Interviewer: The target is a transcriptional regulator from Saccharothrix: MTGYTIRLRTIPFAKAMLLAGFRSDYVLSKAMGVNRTTVTRVRTGELNPGAAFVAGALTALSPLDFDDLFEIVRP

The starting design is an antibody Fv, numbered sequentially along each chain: VH: QVQLQQSGPELVKPGVSVKISCKASGYTFTHRRIYWVKQRPGQGLEWIGWINTIFGMLKYNEKFKGKATLTADTSSSTASMQLSSLTSEDSAVYFCARTEGIAFAYWGQGTSVTVSS VL: DIVLTQSPASLAVSLGQRATISCRASESLSGSWENDLNWYQQKPGQPPKLLIYRASKLASGIPARFSGSGSRTDFTLTINPVEADDVATYYCQQFAGEAVTFGSGTKLEIK

Computed backbone of the complex, before any changes:
């Protein structure tokens, strides 16, 4: 009954990166203010997005918003 | 289903403040920014700012810094805009709006503010 | 800052004819966001209503007689054929990162 988490919508996120002109995880990580490895791990599903990742993504990929890029799930 | 319901019209004197509310329903309030837009009588649309309810993030059009203050109350799913030190230039209809993807798909009905002596 | 200039400021079109409204951006955004121009219809006493998004995509519930075209700095809204219900003011709009810009508006009348 517990353990809700945030999951990246991987395909929509990848499309958003391309449409916004971020050509690599490194370039996106600079715009988001997070480590490049965090971006890579979240995009591969190795790591769930944390607060810094979410805030960074909403900033860098504006006007896209939470429901466009993320979902809340129970693992 | 998505609905943005704004507070009713305001008739006020110069120099006071007014607060306009925008109550959201039909979606998870914290997952979408609320944008605010001004329209003077017979004039075009002018962006005021937005508020991100998840992190309390704000962005203002520089023209409206010091005039508009945006807040949100997640418990009531309500975004609000306070307009301070009202003058006749603030007489307008004010809209709240929400995006779907990269476009404003949902708008409040508008709140008329009339500043008269 | 991006400025969206619409032309004409007003036009009168006969029922059944074609109306063409132009929106020009003062500069092009870098990357693919350059085509994120949107069009809205607004009737007196009503909020704006989304017609076209991303330059050419028809919003849900909008009749096919509305269409959009253009890219980068030059965009066009076409209404063909014009009907009486189309009397309204039309606005283009673009996001510039976290900021929002609206066009100056074009009033459509039936002559």
């Amino acid at each position: 009954m517990t353990g809700y988490t945030i999951r990246l919508r991987t395909i929509p996120f990848a499309k958003a990166m391309l449409l916004a002109g971020f050509r690599s995880d490194y370039v996106l990580s600079k715009a988001m203010g997070v480590n490049r490895t965090t971006v890579t791990r979240v995009r591969t599903g190795e790591l769930n997005p944390g607060a810094a990742f979410v805030a960074g993504a909403l900033t860098a990929l504006s006007p896209l918003d939470f429901d466009d890029l993320f979902e809340i799930v129970r693992p | 289903q998505v609905q943005l319901q704004q507070s009713g019209p305001e008739l006020v004197k110069p120099g006071v403040s007014v607060k306009i509310s925008c109550k959201a329903s039909g979606y998870t309030f914290t997952h979408r920014r609320i944008y605010w837009v001004k329209q003077r009588p017979g004039q075009g649309l002018e962006w005021i700012g937005w508020i991100n309810t998840i992190f309390g993030m704000l962005k203002y059009n520089e023209k409206f810094k010091g005039k508009a203050t945006l807040t949100a109350d997640t418990s009531s799913s309500t975004a609000s805009m306070q307009l301070s030190s009202l003058t006749s230039e603030d007489s307008a209809v004010y809209f709240c709006a929400r995006t779907e993807g990269i476009a404003f798909a949902y708008w409040g009905q508008g709140t008329s503010v009339t500043v008269s002596s | 800052d991006i400025v969206l200039t619409q032309s004409p400021a007003s036009l009168a079109v006969s029922l059944g004819q074609r109306a063409t409204i132009s929106c020009r951006a003062s500069e092009s955004l870098s990357g693919s966001w350059e085509n994120d121009l949107n069009w809205y219809q607004q009737k007196p006493g009503q909020p704006p209503k989304l017609l076209i998004y991303r330059a050419s995509k028809l919003a849900s519930g909008i009749p096919a007689r509305f269409s959009g075209s253009g890219s980068r700095t030059d965009f066009t809204l076409t209404i063909n054929p014009v009907e009486a219900d189309d009397v309204a003011t039309y606005y283009c709009q673009q996001f510039a990162g976290e900021a929002v810009t609206f066009g100056s508006g074009t009033k459509l009348e039936i002559k």

How does it sit?

Designer: Heavy CDR-H1 lies along the target's acidic stretch. Heavy R32 forms salt bridges with D67 and D68, heavy R33 with D65, and heavy H31 hydrogen-bonds to F66 and D67. Heavy I54 and F55 lean on target F66 and V54 respectively, heavy I102 and light F95 meet P63, and light W33 covers L19, A20 and L64. All structures and binding effects here are computed, not measured.

Interviewer: What is the expected outcome of heavy H31T?

Designer: Probably much diminished binding. Threonine keeps the backbone bond to target F66 and adds one to D67, but loses histidine's side-chain bond to D67 and its contact with I72. Heavy R33 also releases the target L64 backbone. The shorter side chain seems to lack the reach.

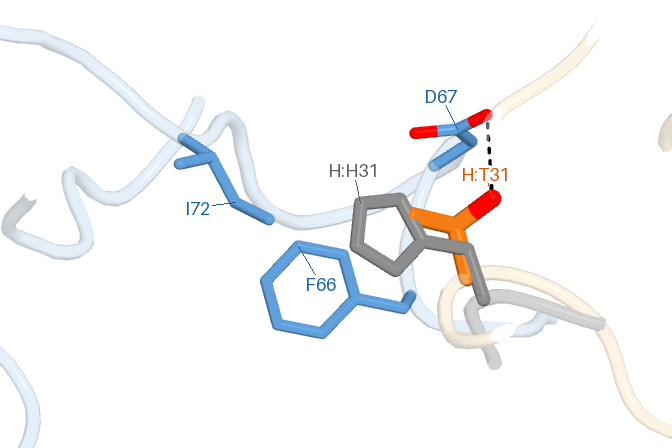
Heavy H31T beside target F66, D67 and I72, with the old side chain gray, the new one orange and target residues blue. Only one of the repeated predictions is pictured each time, with dashes for its possible hydrogen bonds; a bond that most other predictions lack is treated as absent in the text.

Interviewer: Does heavy R33L bind more tightly or more loosely than the parent sequence?

Designer: Far more loosely, by prediction, with no reliable placement on the target. Besides pairing with target D65, arginine hydrogen-bonds to S62 and the backbones of L58 and L64. Leucine's side chain can do none of that.

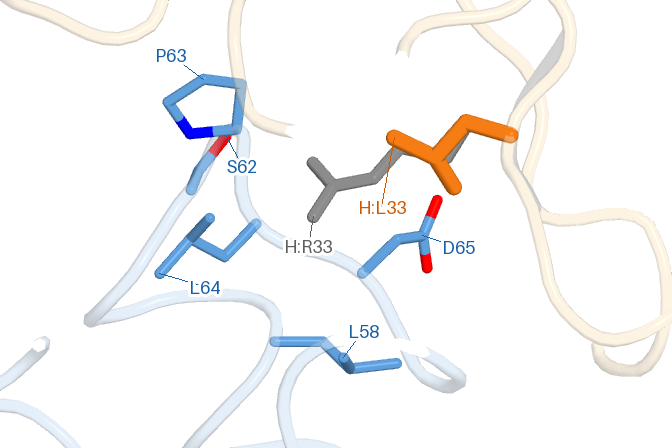
Heavy R33L laid onto the earlier pose, with target L58 and S62 through D65.

Interviewer: Pick the word for heavy R32L: stronger or weaker?

Designer: Much weaker in the model, and the binding mode becomes uncertain. Arginine rests against target D65 and pairs with D67 and D68. Leucine presumably leaves those acids without a partner.

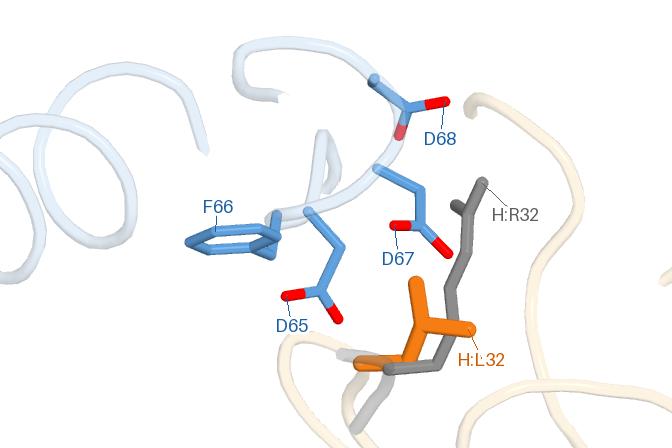
Heavy R32L laid onto the earlier pose, with target D65 through D68.

Interviewer: What's the effect of heavy R32E?

Designer: Negative, and strongly so in the prediction. No dependable pose emerges. Glutamate replaces the salt-bridging arginine with a negative charge, which the target's aspartates likely repel.

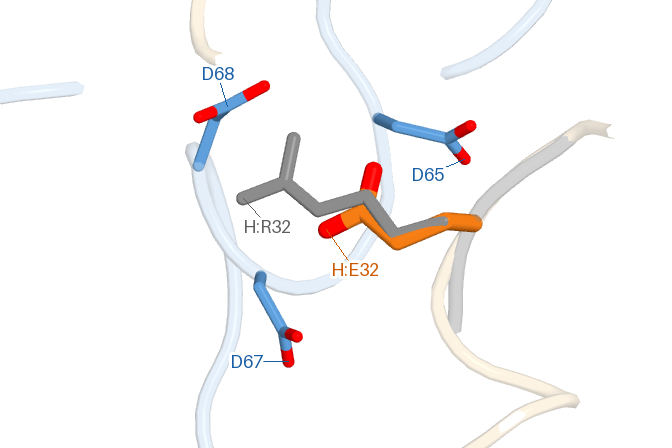
Heavy R32E laid onto the earlier pose, with target D65, D67 and D68.

Interviewer: Does light G97L retain, exceed or fall short of the parent's binding?

Designer: It is predicted to fall far short, without a settled position. This CDR-L3 glycine bonds to target S62 through its backbone. Leucine may disfavor the loop shape that bond needs, though the contacts cannot confirm it.

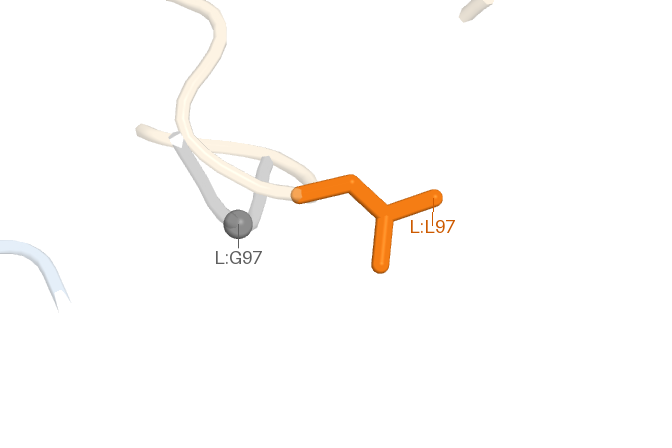
Light G97L laid onto the earlier pose, with no target residue close enough to draw.

Interviewer: What should we expect from heavy N52K?

Designer: Probably much diminished binding, and the model cannot place it with confidence. The CDR-H2 asparagine only grazes target L58. A long, charged lysine may fit poorly between that leucine and positively charged heavy R33.

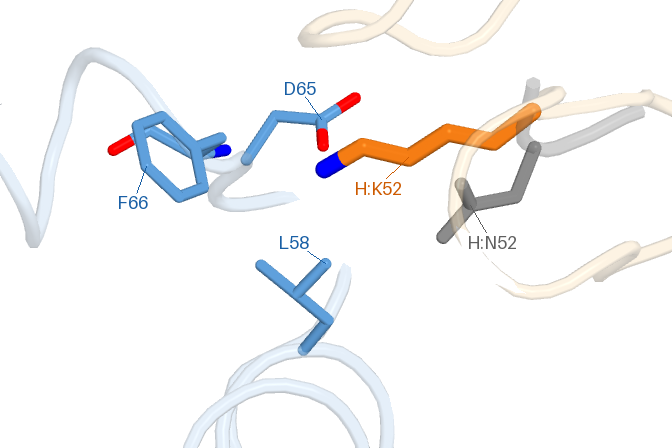
Heavy N52K laid onto the earlier pose, with target L58, D65 and F66.

Interviewer: Is heavy I102T tighter or looser?

Designer: Neither; it is predicted to bind about as well. In CDR-H3, threonine meets target P63 and L64 just as isoleucine does, so a smaller branched side chain apparently suffices. The parent sequence keeps isoleucine.

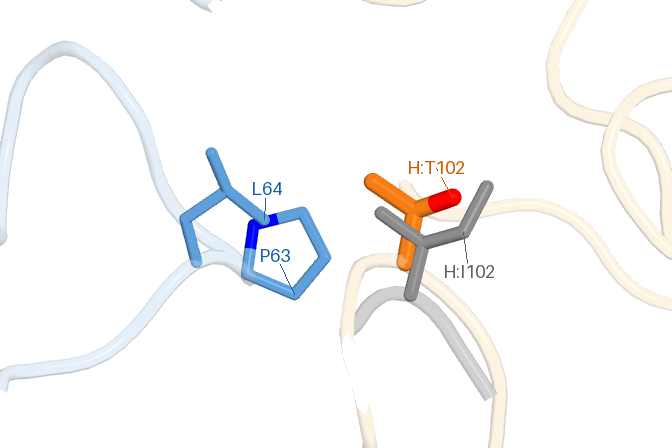
Heavy I102T beside target P63 and L64.

Interviewer: Stronger or weaker for heavy N52L?

Designer: Much stronger, as modelled, and it becomes the parent sequence. Leucine still only brushes target L58, and now D65 too, but its neighbors shift. Heavy M57 settles against L58, heavy R33 against D65, and heavy F55 moves from A55 to A51. Heavy H31 loses I72, and heavy R33 its bond to S62. A moderate hydrophobic side chain may seat the loop better, though its own faint contacts hardly explain so large a gain.

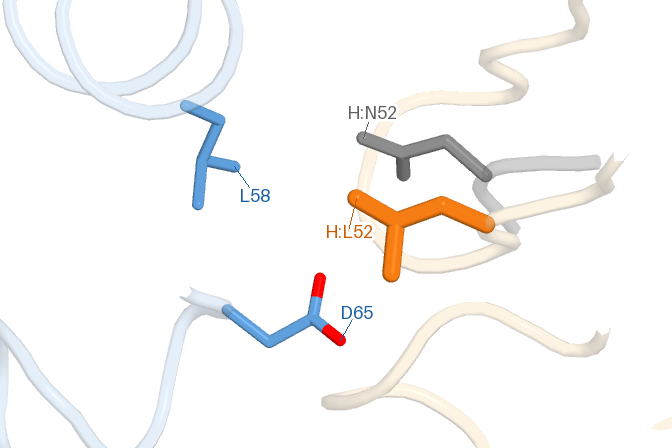
Heavy N52L beside target L58 and D65.

Interviewer: What does heavy Y35F do?

Designer: The predicted effect is negative. Tyrosine, in CDR-H1, lightly touches target S62 and P63, while phenylalanine reaches only P63. That suggests the hydroxyl is useful near the polar serine.

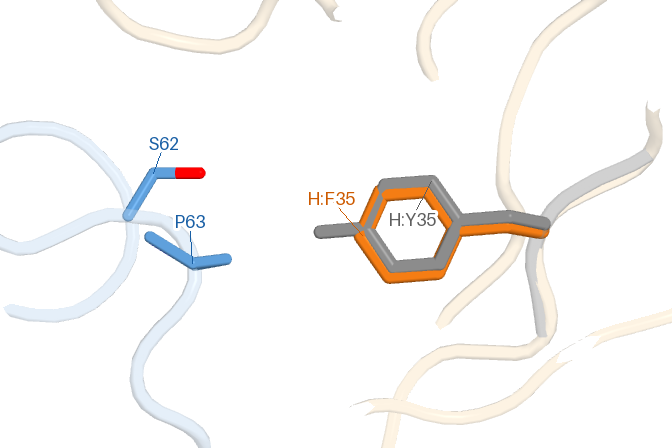
Heavy Y35F beside target S62 and P63.

Interviewer: Does heavy T99S hold on to the parent's binding?

Designer: It falls far short in the prediction. Both residues skim target P63 and D65 from CDR-H3, so direct contacts don't explain it. Light S32 loses a backbone bond to target A20 and light E98 leaves T59, although light W33 gains L61 and a backbone bond to L19. Threonine's methyl may help hold the loops in position.

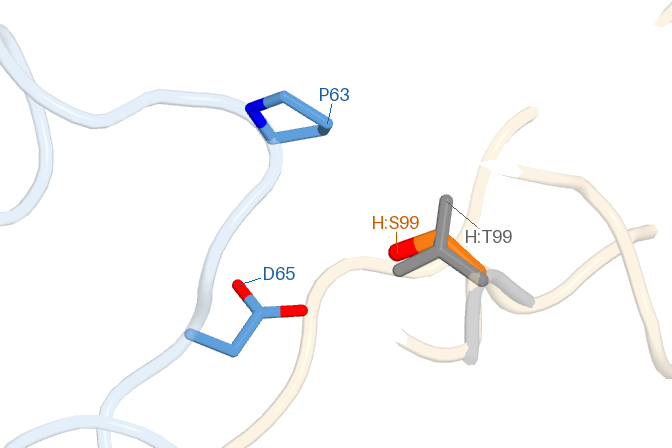
Heavy T99S beside target P63 and D65.

Interviewer: What is the likely outcome of light F95L?

Designer: Probably much diminished binding. Leucine still meets target P63, but an aromatic face may suit proline better. Again light S32 and E98 lose their contacts, while light W33 bonds to the target L19 backbone and heavy F55 regains A55.

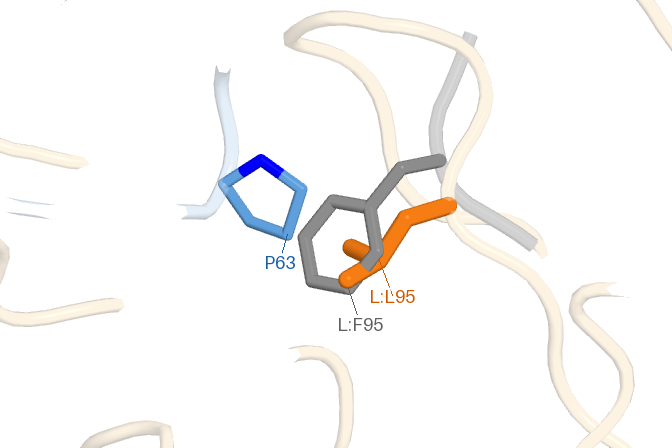
Light F95L beside target P63.

Interviewer: Does heavy F55V tighten or loosen binding?

Designer: It is predicted to tighten it, and the swap joins heavy N52L in the parent sequence. Phenylalanine lies against target A51 and V54. Valine instead meets L58, which heavy M57 gives up. A compact hydrophobic side chain seems to fit this helix better.

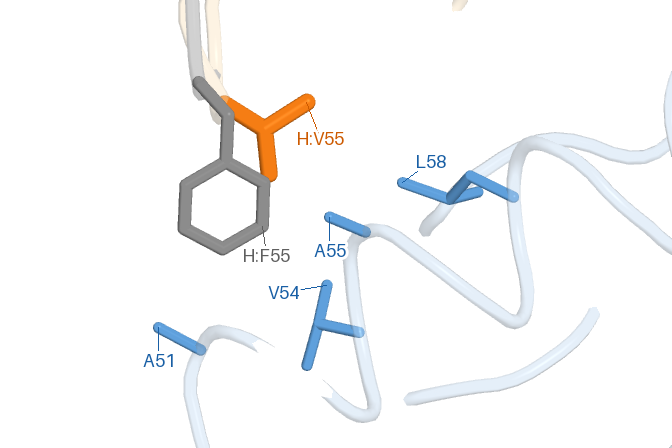
Heavy F55V beside target A51, V54, A55 and L58.

Interviewer: Which word fits heavy L52F, stronger or weaker?

Designer: Weaker, by prediction. The ring presses on target L58 and D65, which leucine only grazes. Heavy H31 gains a hydrogen bond to D67, heavy T99 one to D65, and light W33 reaches L61. However, heavy V55 loses L58 and heavy R32 sits less closely on D67. The extra bulk may crowd its neighbors.

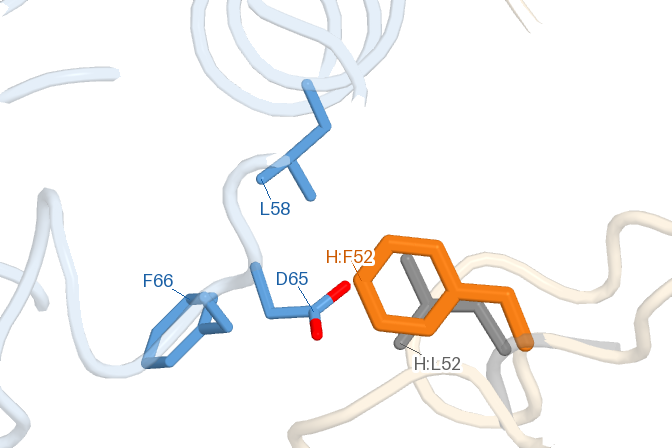
Heavy L52F beside target L58, D65 and F66.

Interviewer: And the effect of heavy R32F?

Designer: Strongly negative in the model, with no trustworthy pose. A ring could offer surface to target D65 and D67, but not arginine's salt bridges to D67 and D68. Alongside the leucine and glutamate variants, this points to a need for positive charge.

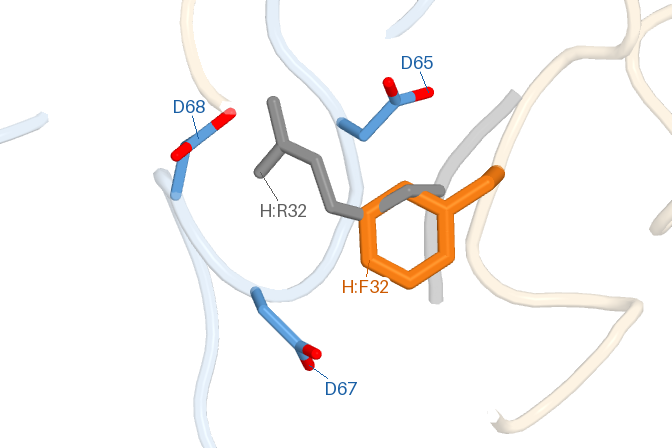
Heavy R32F laid onto the earlier pose, with target D65, D67 and D68.

Interviewer: Does heavy R33H exceed, match or fall short of the parent?

Designer: It is expected to fall far short, and its placement is unresolved. Histidine can hydrogen-bond, but it is shorter than arginine and mostly uncharged. It probably cannot both pair with target D65 and reach the L58 and L64 backbones.

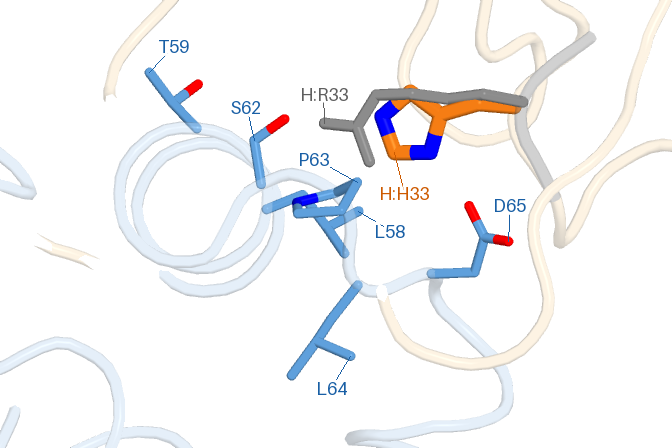
Heavy R33H laid onto the earlier pose, with target L58, T59 and S62 through D65.

Interviewer: Which design comes out best overall?

Designer: Heavy N52L/F55V, predicted to bind far better than the start, with a confidently modelled interface: VH: QVQLQQSGPELVKPGVSVKISCKASGYTFTHRRIYWVKQRPGQGLEWIGWILTIVGMLKYNEKFKGKATLTADTSSSTASMQLSSLTSEDSAVYFCARTEGIAFAYWGQGTSVTVSS VL: DIVLTQSPASLAVSLGQRATISCRASESLSGSWENDLNWYQQKPGQPPKLLIYRASKLASGIPARFSGSGSRTDFTLTINPVEADDVATYYCQQFAGEAVTFGSGTKLEIK

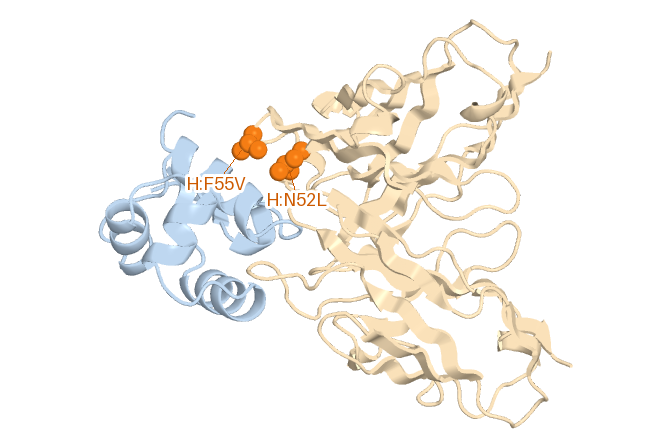
The final complex, with the target pale blue, the binder pale orange and side chains that differ from the start as orange spheres.

Interviewer: So what does this target want from a binder?

Designer: The predictions favor arginines at heavy 32 and 33, answering target D65, D67 and D68 and the nearby backbone, with histidine at heavy 31. Near target L58 they favor modest hydrophobic side chains, leucine at heavy 52 and valine at heavy 55. Around target S62 and P63 they prefer light F95 and G97 and heavy Y35 and T99, while heavy 102 accepts isoleucine or threonine. Light W33 covers the hydrophobic patch around target L19, though no variant tests it.

They argue against removing or reversing either arginine's charge, putting lysine at heavy 52, crowding the CDR-H2 positions 52 and 55 with rings, and trimming a residue merely because its contacts look faint.